Researcher: The target is the biotin carboxyl carrier protein of acetyl-CoA carboxylase from Moorella: MKRHFQVTVNGETFNVEVEELGRGFDYLQPVIKNQSKKSTFIYHNDIPNQRPHMPQNDFTVTAPLPGTVVDVWVKPGQKVSQGQVLLIIEAMKMENEIQAPFDGVVHEIMVQAGSSVTGGQPLVRLGH

The starting nanobody is: EVQLVESGGGLVQAGGSLRLSCVASGILDVNYPMAWYRQPPGNERDWVATIKRDRTPYADSVKGRFTVSRDNAKNTLYLQMNSLEPEDTATYYCWDQEYDIWGQGTLVTVSS

Here is the predicted structure of the unmutated complex.
Amino acid sequence: MKRHFQVTVNGETFNVEVEELGRGFDYLQPVIKNQSKKSTFIYHNDIPNQRPHMPQNDFTVTAPLPGTVVDVWVKPGQKVSQGQVLLIIEAMKMENEIQAPFDGVVHEIMVQAGSSVTGGQPLVRLGH
Amino acid sequence: EVQLVESGGGLVQAGGSLRLSCVASGILDVNYPMAWYRQPPGNERDWVATIKRDRTPYADSVKGRFTVSRDNAKNTLYLQMNSLEPEDTATYYCWDQEYDIWGQGTLVTVSS
């Protein structure tokens, strides 16, 4: 089954065709630039460029890969905008900025500077 | 008690420049973020840029046009705004994470 995706990296948009080989999405886009494109993977369903009003109240921002939390730049209760840096994770000797995927309010911070995290580990819970 | 006071706002034509200042009444620790936010008329307050030590991330809408800098001797945070657009019209606020305080804001109006 072939699927088409529109992927934006550094302001540049690509049309990508993905063919499933019996495993699901684990094989997406090996030919796309994989540096600096560590943007939000969270908006798989985000078609409109507006802040979505979905039935869920909170959204959990997770670690994209294993690493160590270097710094936390936000506090519980703080209003944040899409793209705003929430915290920084060091992975493979690179500092990765973890950004808010949409406008929201920080409800909970589940890590602190010095925390070790695994891929997919919850970091920050955002709400409206 | 630390207080923040913004200044430098005003009316400017599109394509023009303004420099905003945020003066703190006390010494600020550079190891805590400070940020600029803006509130367009009738809209929510939006993040513009943050500064912490040597890192200065910017919102996509202002990258390349706005520059944050700091004068530690004067306890002052600056926002240099170039190539201003009508969409930049807003009240601009300075925020300090260490004390969780805001300035009173300074109005920037960009006319066509």

Modeller: All structures and outcomes here come from computation rather than experimental measurement.

Researcher: Numbering sequentially along each chain, does the binder bind the target better with K52N and R55G?

Modeller: No, it is predicted to bind worse. These substitutions remove two positive charges from the binder's CDR2 loop. Neither the starting design nor this variant can be placed reliably on the target, so contacts cannot explain the decline.

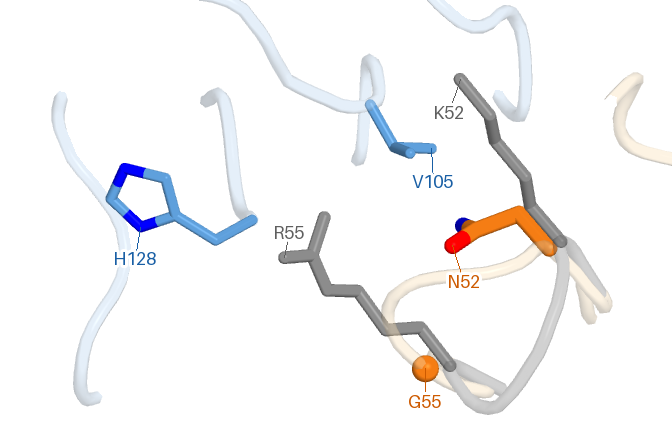
K52N and R55G near target Val105 and His128, with the old binder laid onto the new pose, old side chains in gray, new ones in orange and target residues in blue. Only one of the repeated predictions is pictured each time, with dashes for its possible hydrogen bonds; the text follows the consensus of the predictions, so the two can differ.

Researcher: What does P33R do to the binder's affinity?

Modeller: It lowers the predicted affinity. A compact, rigid proline in CDR1 becomes a long, positively charged arginine. The binding geometry stays uncertain, leaving the cause open.

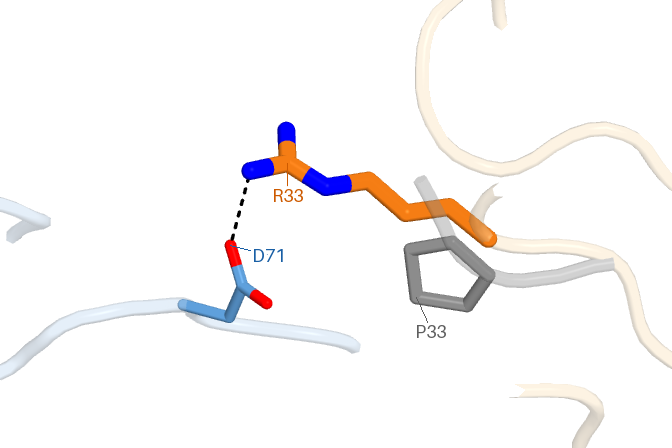
P33R near target Asp71, with the old binder laid onto the new pose.

Researcher: True or false: R55F with D100Q strengthens binding.

Modeller: False; modelled binding gets weaker. CDR2 trades a positive charge for an aromatic ring, and CDR3 trades a negative charge for a neutral amide. There is no dependable complex to interpret.

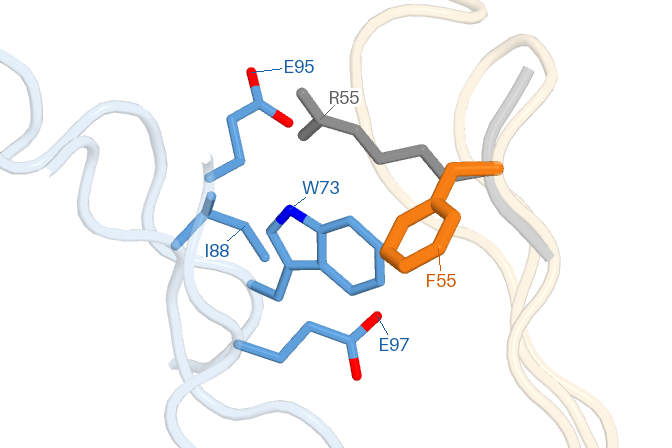
R55F with target Trp73, Ile88, Glu95 and Glu97.

Researcher: In your view, do T50F and K52D make the binder stick better?

Modeller: No, they make predicted binding worse. Both lie in CDR2, one adding bulk and the other reversing a charge. Where either side chain meets the target is unresolved.

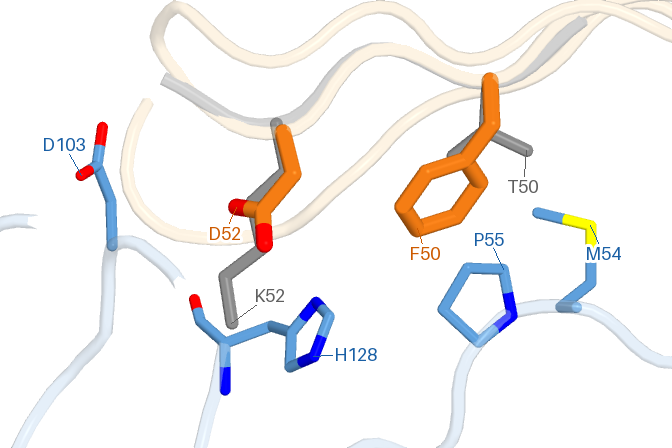
T50F and K52D near target Met54, Pro55, Asp103 and His128, with the old binder laid onto the new pose.

Researcher: Does the binder do better with D29S and Q97D?

Modeller: No, computed binding is worse. The pair removes a negative charge from CDR1 and adds one to CDR3, without producing a trustworthy arrangement on the target.

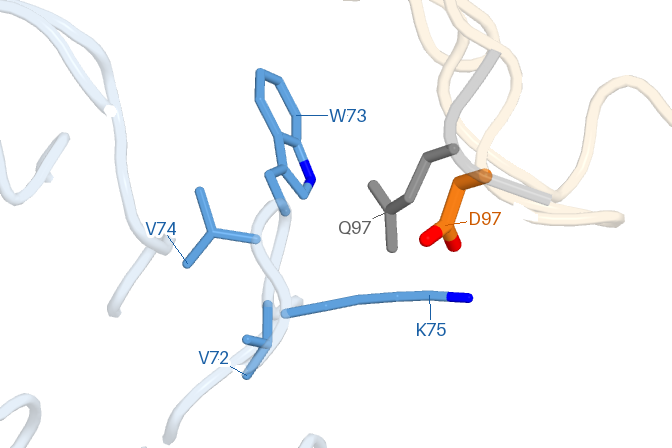
Q97D with target Val72, Trp73, Val74 and Lys75.

Researcher: What do P33G and T50E do to affinity?

Modeller: They are predicted to lower it. Glycine gives the CDR1 backbone more freedom, while glutamate puts a charge in CDR2. Either could carry a cost, but the docking is too uncertain to say.

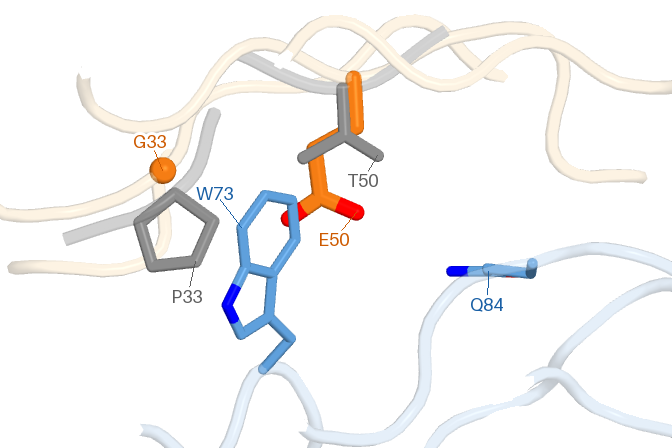
P33G and T50E with target Trp73 and Gln84.

Researcher: True or false: P33N with E98M strengthens binding.

Modeller: False; binding is expected to weaken. CDR1 gains a polar amide, and an acidic CDR3 residue becomes hydrophobic. Again, no reliable contacts account for the result.

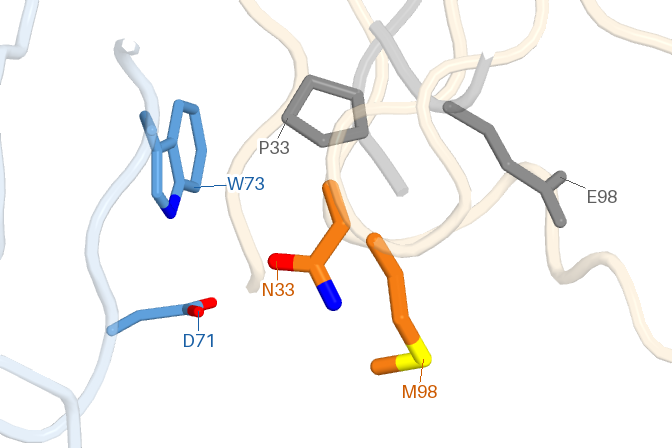
P33N and E98M with target Asp71 and Trp73.

Researcher: Would you expect K52F and Q97S to make the binder stick better?

Modeller: No, predicted binding gets worse. An aromatic ring replaces the CDR2 lysine, and the CDR3 side chain stays polar but loses reach. The binder's placement remains doubtful.

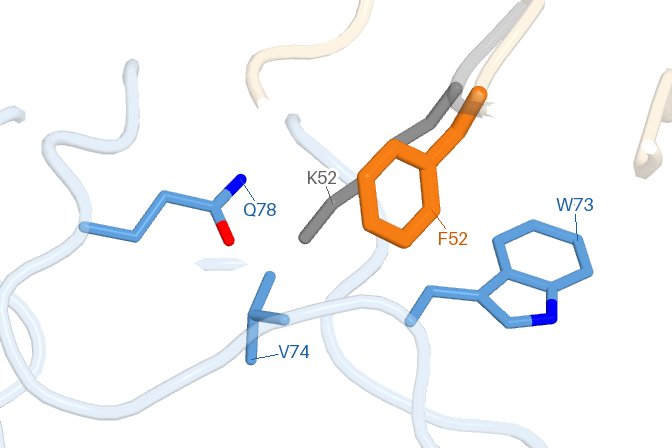
K52F near target Trp73, Val74 and Gln78, with the old binder laid onto the new pose.

Researcher: Is binding better with P33T and K52G?

Modeller: No, it is modelled as worse. Losing proline and gaining glycine could loosen CDR1 and CDR2, though there is no settled complex to support that inference. The starting design remains the baseline.

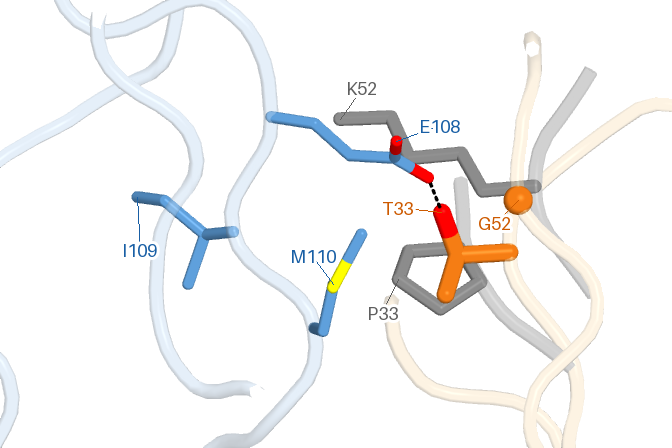
P33T and K52G near target Glu108, Ile109 and Met110, with the old binder laid onto the new pose.

Researcher: What does P33L do to affinity?

Modeller: It raises predicted affinity greatly, and this variant becomes the baseline. The binder now takes a well-defined position, with its Leu33 in CDR1 resting against target Trp73. Leucine's branched hydrocarbon side chain probably suits that broad indole ring, reaching farther than proline without the charge that arginine brings.

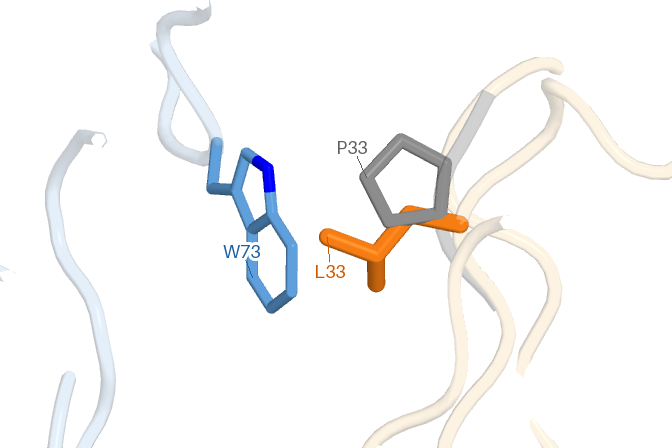
P33L with target Trp73.

Researcher: True or false: adding T50M and I51V strengthens binding.

Modeller: False; predicted binding gets far weaker. In the baseline's CDR2, Thr50 lies against target Trp73, while binder Ile51 makes no consistent target contact. With both changed, the defined binding geometry disappears. Methionine might crowd the interface, or the smaller valine might support the loop less well; this pair cannot separate those possibilities.

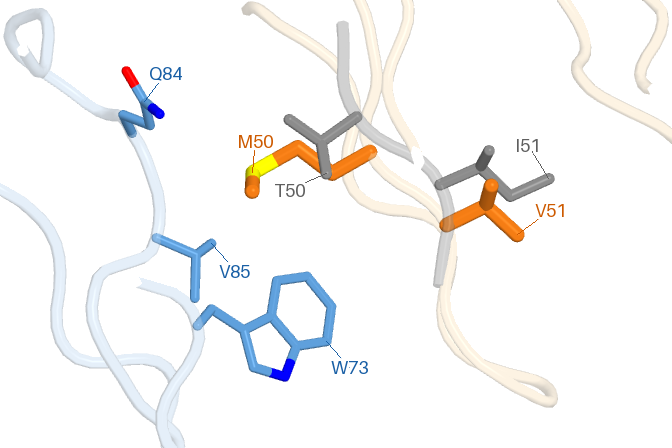
T50M and I51V with target Trp73, Gln84 and Val85.

Researcher: In your view, do L33P and P57L make the binder stick better?

Modeller: Yes, they improve predicted binding and are carried forward. The restored binder Pro33 only grazes target Trp73. Binder Leu57, in CDR2, lies against target Trp73 and Val85 as the proline did, perhaps fitting that hydrophobic patch better.

Elsewhere, binder Trp47 exchanges packing against target Ser81 for a backbone hydrogen bond to it. There are apparent costs too: binder Glu44 loses its salt bridge to target Lys79, binder Arg55 leaves target Ile88, and binder Glu44 and Asp46 approach the similarly charged target Asp103.

This variant differs from the start only by P57L, so that substitution is enough for a large predicted gain over the starting design.

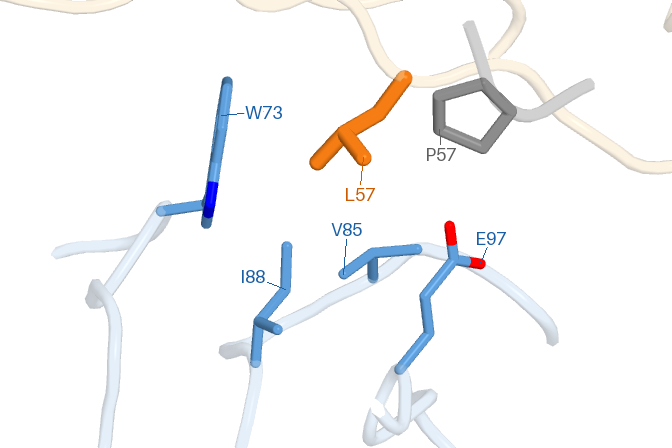
P57L with target Trp73, Val85, Ile88 and Glu97.

Researcher: Does the binder bind better with R55V and L57F?

Modeller: No, it is predicted to bind far worse. In the baseline, binder Arg55 lies against target Trp73 and forms a salt bridge with target Glu95, while binder Leu57 covers target Trp73 and Val85. The variant cannot be placed with confidence. Valine cannot make that salt bridge, and phenylalanine may be too bulky for leucine's place, so either could contribute.

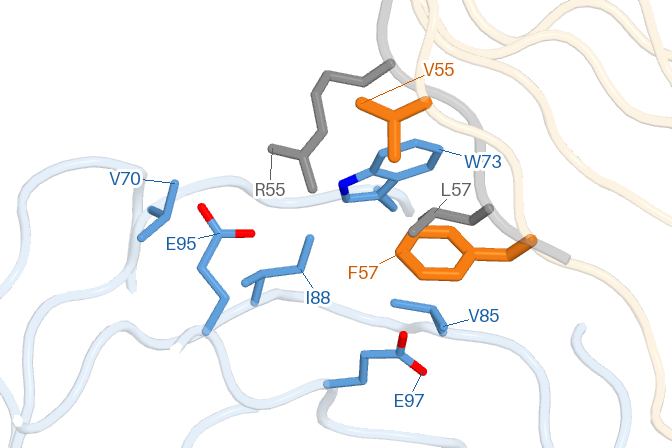
R55V and L57F with target Val70, Trp73, Val85, Ile88, Glu95 and Glu97.

Researcher: What do R55K and L57K do to affinity?

Modeller: They lower computed affinity sharply, so the baseline stands. The contacts do not explain this. Binder Lys55 keeps both the packing against target Trp73 and the salt bridge to target Glu95. Binder Lys57 still meets target Trp73 and Val85, and even adds a salt bridge to target Glu97. One possibility is that stripping water from a charge beside this hydrophobic patch costs more than the new ion pair returns.

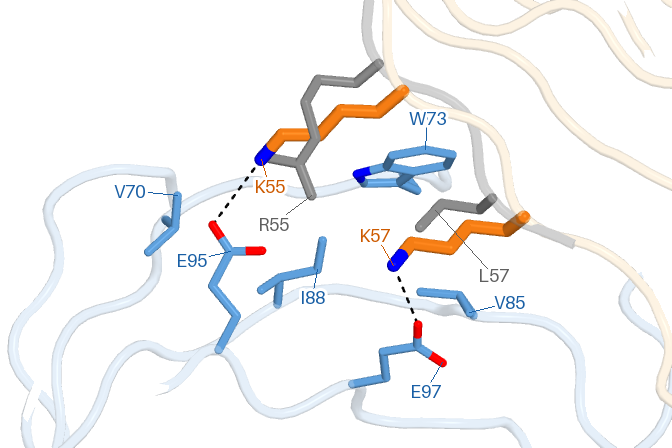
R55K and L57K with target Val70, Trp73, Val85, Ile88, Glu95 and Glu97.

Researcher: True or false: T50M with D100S strengthens binding.

Modeller: True, predicted binding improves, and both join the baseline. Binder Met50 keeps threonine's contact with target Trp73 and extends to target Val85. In CDR3, Asp100 only brushes target Lys75, whereas its replacement Ser100 forms a hydrogen bond with it. Binder Pro33 also settles against target Trp73, and binder Leu57 reaches target Ile88.

Fuller hydrophobic coverage and a better placed polar group may both help, but neither substitution is isolated. Methionine is evidently tolerated here, which suggests that its earlier setback involved I51V or the different residues at binder positions 33 and 57.

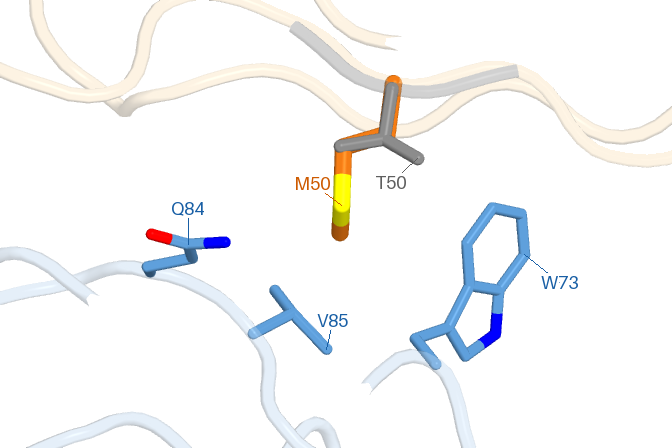
T50M with target Trp73, Gln84 and Val85.

Researcher: Would you expect M50W and I51A to make the binder stick better?

Modeller: No, they make modelled binding far worse, and neither is kept. In the baseline, binder Met50 spans target Trp73 and Val85, and binder Ile51 just skims that tryptophan. The variant has no dependable placement. The large new ring may not fit where flexible methionine does, or alanine may leave CDR2 poorly supported.

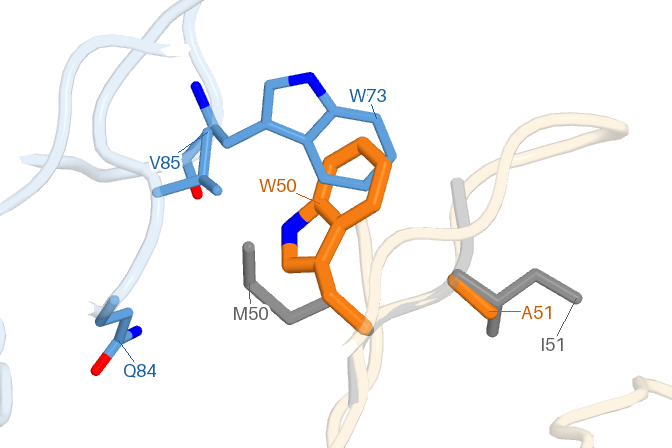
M50W and I51A with target Trp73, Gln84 and Val85, the variant laid onto the earlier design's pose.

Researcher: Which design is best overall?

Modeller: The one carrying T50M, P57L and D100S, which has a confidently modelled interface and is predicted to bind far better than the start: EVQLVESGGGLVQAGGSLRLSCVASGILDVNYPMAWYRQPPGNERDWVAMIKRDRTLYADSVKGRFTVSRDNAKNTLYLQMNSLEPEDTATYYCWDQEYSIWGQGTLVTVSS

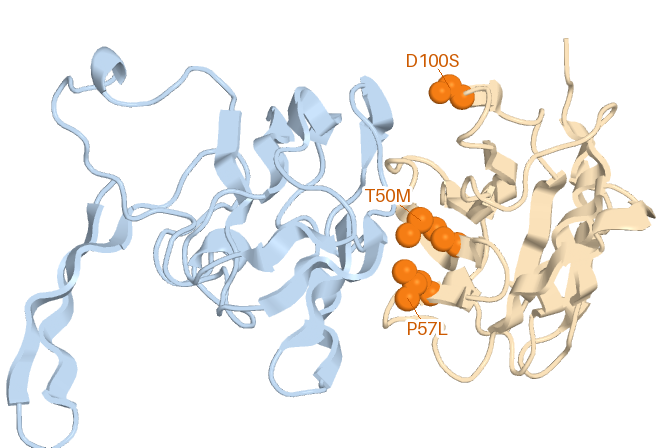
The whole final complex, with the target pale blue, the binder pale orange and the side chains that differ from the start as orange spheres.

Researcher: What does this target want from a binder?

Modeller: The predictions favor hydrophobic coverage of target Trp73 and nearby Val85 and Ile88. Medium-sized nonpolar side chains, binder Met50 and Leu57, supply it alongside Pro33. Leucine at binder position 33 also helps in the starting background.

Around that patch, they favor long, positive side chains: binder Lys52 and Arg55 both lie against target Trp73 while pairing with target Asp71 and Glu95, respectively. In CDR3, neutral polar groups fit, with binder Gln97 hydrogen bonding to target Trp73, Lys75 and Gln78, and binder Ser100 to target Lys75. Aromatic residues complete the modelled interface, though no variant tests them: binder Tyr37 and Trp47 meet target Gln84, and binder Trp95 meets target Gln78.

On the binder, the predictions argue against arginine at 33. They also discourage aromatic bulk at 50 or 57, charge at those positions, shrinking Ile51, and replacing Lys52, Arg55 or Gln97, although these cautions come from paired substitutions and are less certain individually.